The target was a thioesterase domain-containing protein from Alphaproteobacteria.

Target sequence: MPSWGNILKRIEKGEMEKAPPHVTALNLYAGKLTVLEPGRIRYDWPVDPAYMNPVAVFGGYLATLADQTCSFALMTMLKDDQNFTTVDLQMHFFRPVTEGVLACEGHVLNVSKTQAYVEAVFTNGDGKLALKARAVERIIPA

Starting minibinder sequence: MSYAEILSEVSKESDEEDAFDALAKYLEENEDKLTLGQKRFAIFLLWLIGSGNLDIIKRFLRSR

This is the structural model for those sequences.
């Protein structure tokens, strides 16, 4: 299972020394995409018990994945002169995530000159909705 | 520099390890010429390539 930490090991020989520190610190998951389209991504997260509290996967870690998922979706639509920064992230948790494989989807809802609205939808392996996230991204110069 | 130039480094290789290494080298060699947004985008692609996504990335690039 690839993760950013595994990617960092491949670059330790000096070819890339500036991977973002938050990737390592949070052990952010990056896996095989099943969808990559303008404004839309989807990947599967095999639930990692390391992030569980006694009840379920820690909601803060799920928020971290949702933030990343929304950001990746928007990056597929960036123009050469654009970057962005998140100015709002809202989470609605509907069901616990405890095991199996979580389907993680990001979808850009709207892009204006100054803002983008992005949604993440995570679905448990039983097909039931686990959470939705909504991000507002401010469009800034690249 | 443009996102198109970054994307062209990805599309030259058929092997994920070679594509990763080429893009990583491009980023290091051009760091002083890249904007923050371009660096962020290149890092995003490195992450995806390192996670086994070269083929889906290439299909995405052809469809743009």

All structures and binding effects described here were predicted by computation, and none was measured.

The first design changed the binder's aspartate 21 to lysine, arginine 40 to phenylalanine, isoleucine 43 to threonine and serine 51 to glycine. The predicted effect was negative, and no reliable pose emerged. Phenylalanine could not reproduce Arg40's hydrogen bonds to target Asn83 and the Phe84 backbone, though the other mutations may have mattered too.

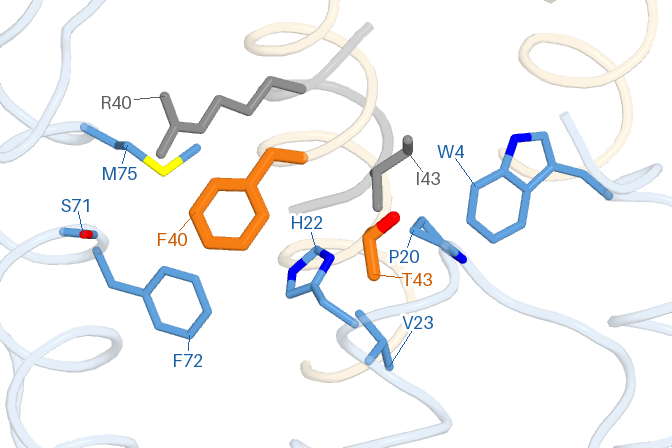
Arginine 40 to phenylalanine and isoleucine 43 to threonine near target Trp4, Pro20 and Met75, with old side chains gray, new ones orange and target residues blue. Throughout, dashed lines are the polar contacts of just the one model drawn; the text goes by what most predictions agree on, which may be fewer bonds.

Changing glutamate 17 to aspartate, in helix 2, was predicted to impair binding. Aspartate formed a salt bridge with target Arg10, which glutamate had only grazed, while binder Tyr3 lost contacts with target Lys79 and Asp80. These mixed changes did not clearly explain the result.

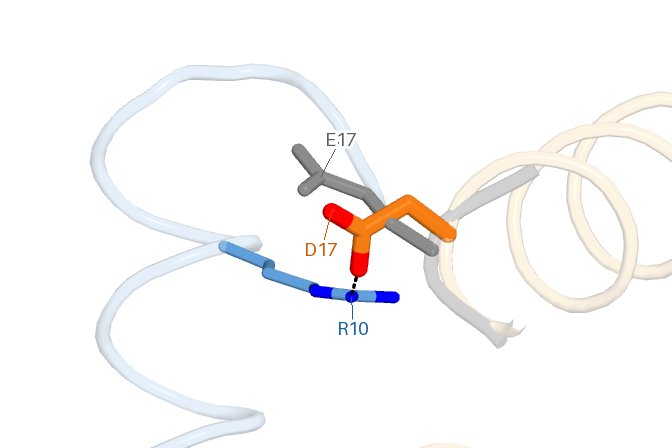
Glutamate 17 to aspartate beside target Arg10.

Next came alanine 4 to threonine, phenylalanine 20 to isoleucine, phenylalanine 44 to leucine and leucine 48 to phenylalanine. The predicted effect was strongly negative, leaving the pose uncertain. Phe20 had rested on target Ile7 and Arg10, and Phe44 on target Phe72 and Met75, so smaller side chains may have underfilled both sites.

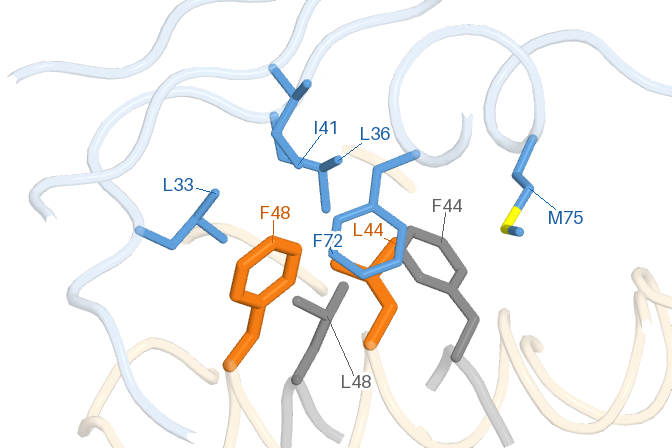
Leucine 48 to phenylalanine and phenylalanine 44 to leucine near target Leu33, Phe72 and Met75.

At the binder's C-terminus, arginine 64 to histidine left predicted binding essentially unchanged. Arginine had brushed target Thr76 and Leu78, whereas histidine lay against target Pro38. The pose shifted, and binder Phe20 and Trp47 lost some packing.

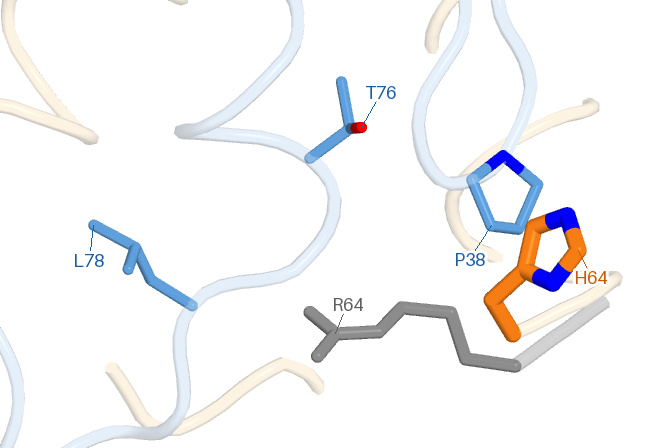
Arginine 64 to histidine near target Pro38, Thr76 and Leu78.

Leucine 48 to phenylalanine alone had a neutral predicted effect. The larger side chain on helix 3 kept target Leu33 and also reached Ala30, Ile41 and Phe72. However, the binder moved and its Tyr3 left target Lys79 and Asp80, perhaps offsetting the extra packing.

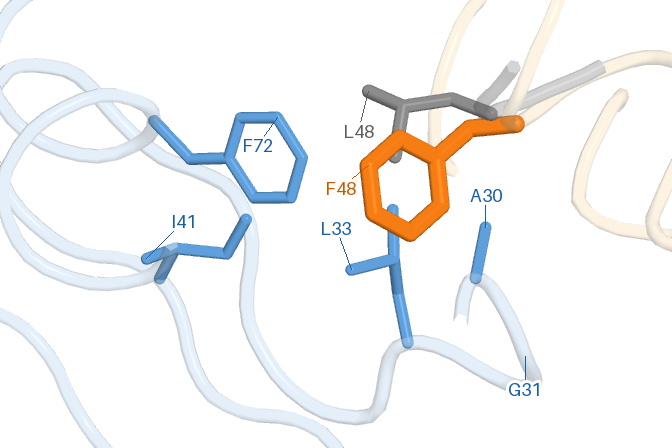
Leucine 48 to phenylalanine among target Ala30, Leu33, Ile41 and Phe72.

In helix 4, phenylalanine 60 to leucine was predicted to impair binding severely, and the binder could not be placed reliably. The ring had covered target Leu36, Glu37, Pro38 and Thr76, a patch that probably suited its particular size and flat shape.

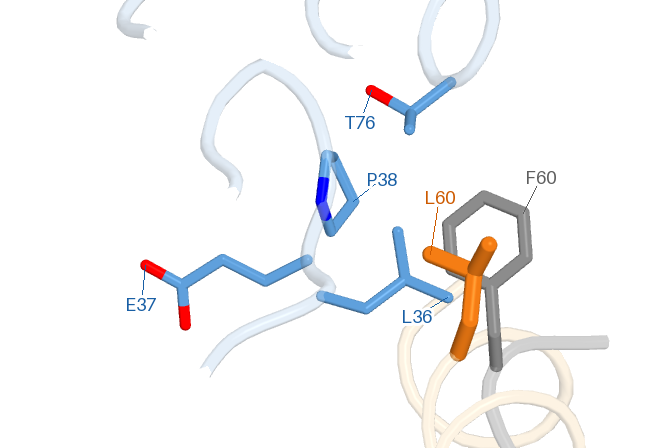
Phenylalanine 60 to leucine near target Leu36, Glu37, Pro38 and Thr76.

For asparagine 53 to tryptophan, the predicted effect was strongly negative, with no dependable pose. Asparagine's small amide had hydrogen-bonded to the backbone of target Gly31 and Leu33. A bulky indole presumably could not fit there and keep those bonds.

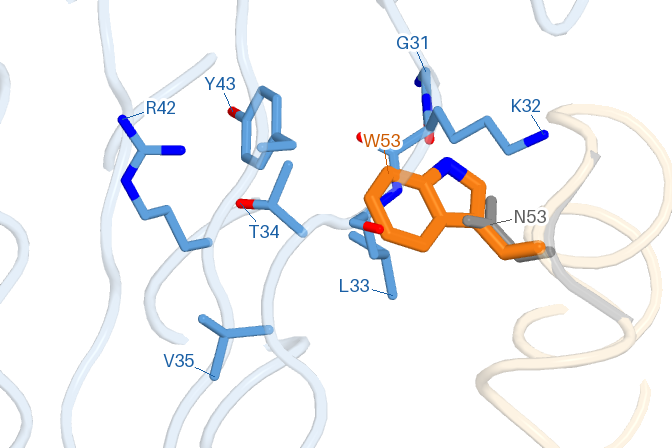
Asparagine 53 to tryptophan, laid onto the template's pose, near target Gly31, Lys32 and Leu33.

The next design combined leucine 36 to serine, isoleucine 43 to asparagine, phenylalanine 44 to methionine and serine 51 to glycine. The predicted effect was positive, and it became the template. Ser36 hydrogen-bonded to target Asn83, which leucine had hardly reached, and flexible Met44 kept the packing on target Phe72 and Met75. Asn43 gave up most of isoleucine's contact with target Trp4, Met16 and Pro20, and Gly51 lost a hydrogen bond to the target's Ala30 backbone. The pose also shifted, and no single mutation could be credited.

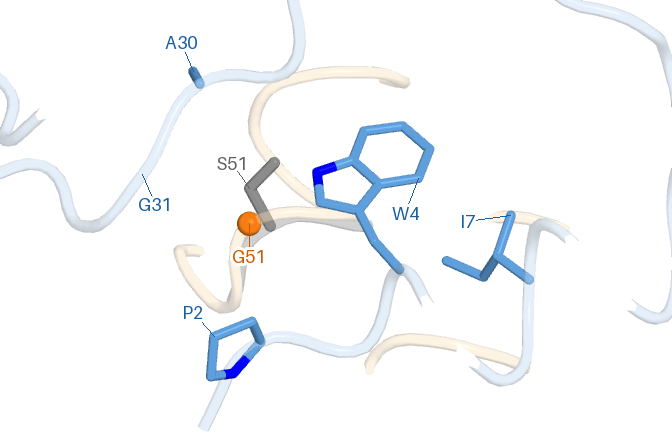
Serine 51 to glycine near target Pro2, Ala30 and Gly31.

On this template, tryptophan 47 to glutamine, in helix 3, was predicted to improve binding greatly. Tryptophan had packed against target Trp4, Ala19, Pro20, Val23 and Tyr29. Glutamine lay against target Val23 and Phe72 and hydrogen-bonded to Gln68 and the Leu28 backbone, while its own backbone bonded to that of target Ala30. The slimmer amide apparently satisfied polar groups that the indole had left unpaired. This design became the template, carrying all five mutations forward.

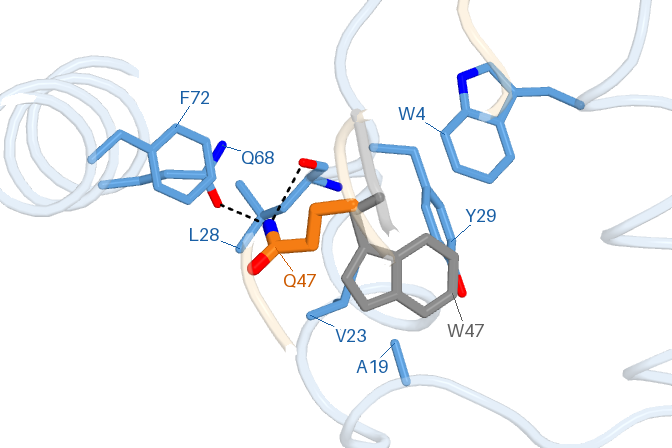
Tryptophan 47 to glutamine among target Val23, Leu28, Gln68 and Phe72.

Serine 2 to threonine, glutamate 17 to aspartate, lysine 25 to arginine and glycine 50 to alanine together had a strongly negative predicted effect. Glu17 now had a salt bridge to target Arg10 and packed on Asn6 and Ile7, but aspartate offered only a hydrogen bond to Asn6. Ala50 gained contacts with target Trp4 and Ile7, while positions 2 and 25 lost their faint ones. Aspartate was a plausible contributor, having also been unfavorable alone.

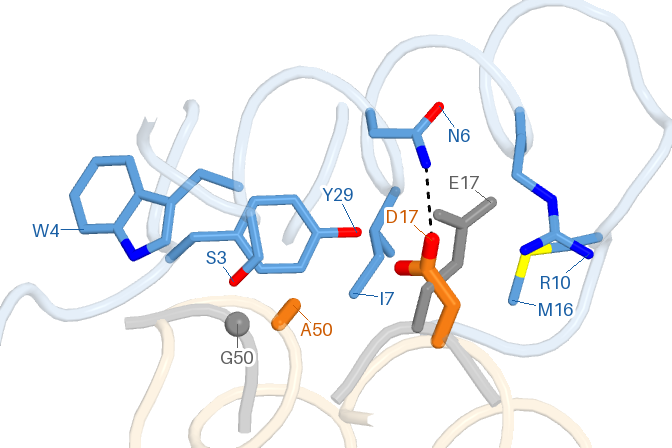
Glutamate 17 to aspartate and glycine 50 to alanine near target Trp4, Asn6, Ile7 and Arg10.

Another design took glutamate 28 to arginine, glutamine 47 to lysine, isoleucine 49 to valine and arginine 64 to asparagine. It was predicted to impair binding sharply and yielded no trustworthy pose. Arg28 removed a like-charge pairing with target Glu17, but Lys47 put a charge where the neutral amide had fitted, and Arg64's bonds to the target's Thr76 and Leu78 backbone were at risk. The individual contributions remained unresolved.

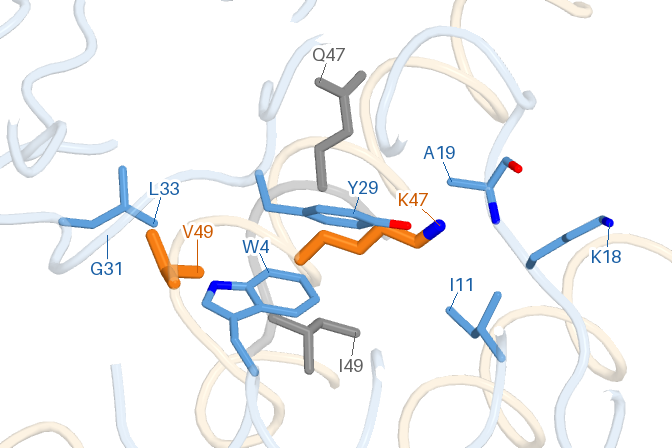
Glutamine 47 to lysine and isoleucine 49 to valine, laid onto the template's pose, near target Trp4, Tyr29 and Leu33.

With glutamate 17 to lysine, arginine 40 to glutamate, leucine 46 to methionine and isoleucine 57 to leucine, the predicted effect was strongly negative. Lys17 lost the salt bridge to target Arg10, and Glu40 lost the hydrogen bonds to target Asn83 and Phe84. Met46 made no stable contact, while Leu57 packed on target Leu36. The two charge reversals were the likeliest causes.

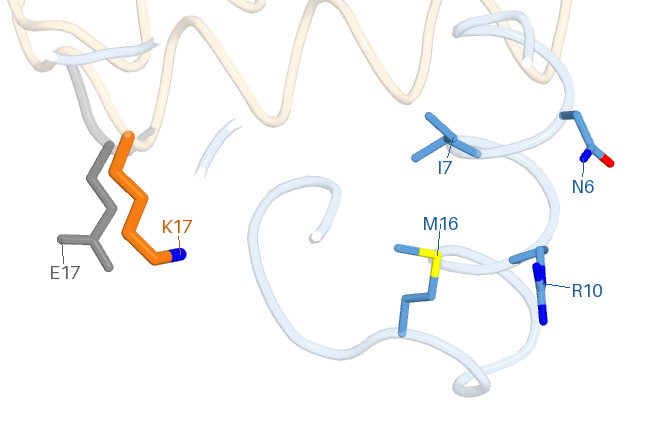
Glutamate 17 to lysine near target Asn6, Ile7 and Arg10.

Changing lysine 25 to leucine, glutamate 28 to serine, glycine 52 to alanine and isoleucine 56 to leucine was predicted to impair binding. Leu25 remained peripheral, Ser28 removed the like charge beside target Glu17, and Ala52's backbone bonded to target Lys32. Leu56 kept target Leu33 and Leu36 but lost Val35, hinting that isoleucine's branching suited this strand better.

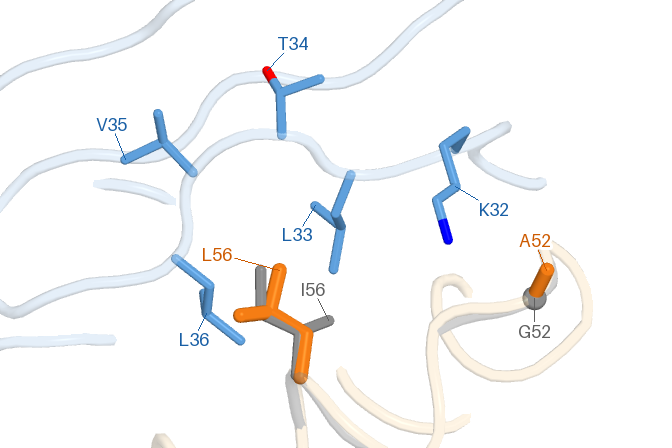
Isoleucine 56 to leucine and glycine 52 to alanine beside target Lys32, Leu33, Val35 and Leu36.

Methionine 44 to valine had a large negative predicted effect. Valine still touched target Phe72 but no longer Met75, which both methionine and phenylalanine had reached. It was probably too short to span the site, and binder Gln38 also lost its hold on target Asp80.

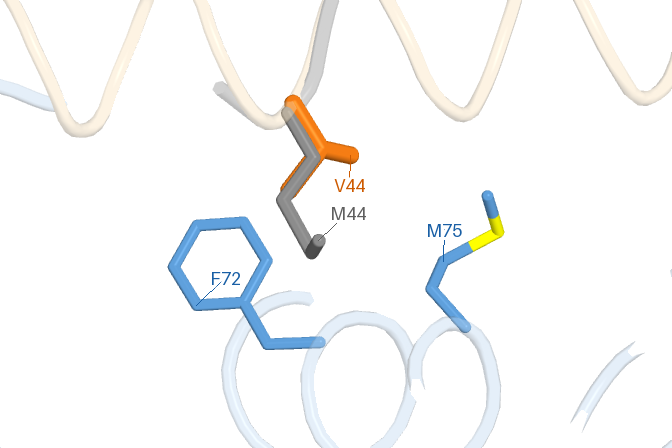
Methionine 44 to valine beside target Phe72 and Met75.

Glutamate 17 to arginine, leucine 48 to phenylalanine, asparagine 53 to arginine and phenylalanine 60 to tryptophan were predicted to impair binding severely, and the pose became uncertain. Phe48 had been tolerated in the starting design, so suspicion fell on the others. Arg17 replaced the acidic partner of target Arg10, Arg53 replaced the backbone-binding amide, and Trp60 may have been too large for the patch around target Pro38.

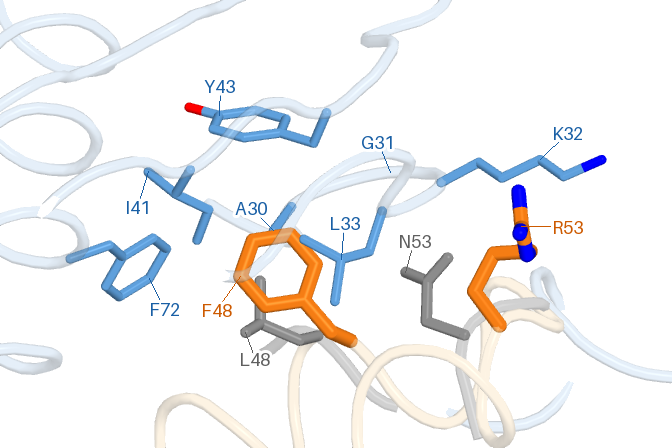
Leucine 48 to phenylalanine and asparagine 53 to arginine near target Gly31, Leu33, Ile41 and Phe72.

Aspartate 21 to glutamate, in helix 2, made no appreciable difference to predicted binding, and the template was retained. Both acids formed a salt bridge with target Arg10 and packed on Met16, suggesting that either length served.

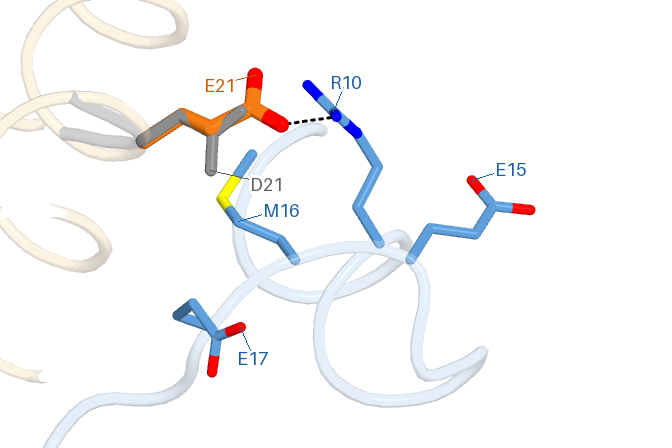
Aspartate 21 to glutamate beside target Arg10 and Met16.

The best design overall therefore carried leucine 36 to serine, isoleucine 43 to asparagine, phenylalanine 44 to methionine, tryptophan 47 to glutamine and serine 51 to glycine. It was predicted to bind far better than the starting design, with a confidently modelled interface.

Final sequence: MSYAEILSEVSKESDEEDAFDALAKYLEENEDKLTSGQKRFANMLLQLIGGGNLDIIKRFLRSR

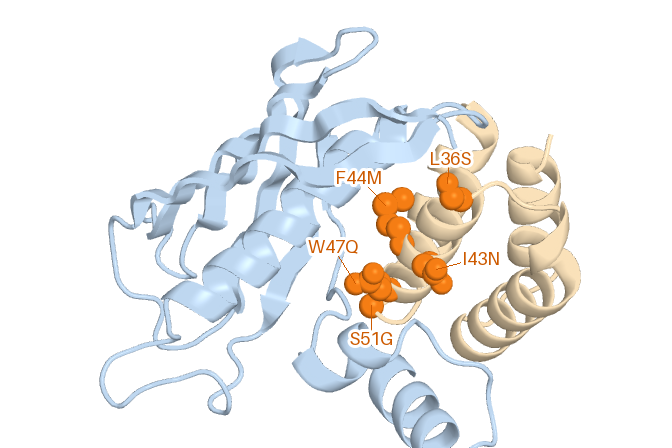
The final complex, with the target pale blue, the binder pale orange and side chains that differ from the start as orange spheres.

Taken together, the predictions favored an interface centered on the binder's helix 3: glutamine at 47 to bond with target Gln68 and nearby backbone, and a long hydrophobic side chain at 44 to span target Phe72 and Met75. Position 48 accepted leucine or phenylalanine. In helix 4, they favored a small amide at 53 for the target's Gly31 and Leu33 backbone, and phenylalanine at 60 over target Pro38. In helix 2, they favored glutamate at 17 and either acid at 21, facing target Arg10. Support for Phe20, Ser36, Arg40 and Ile56 in the binder was less direct, coming only from contacts and combined mutations.

The predictions disfavored aspartate at 17, valine at 44, tryptophan at 47 or 53, leucine at 60 and, less certainly, charge reversals at 17 and 40. Added bulk or an extra contact was not enough to improve predicted binding, and the largest gain came from a smaller side chain that matched the target's polar groups.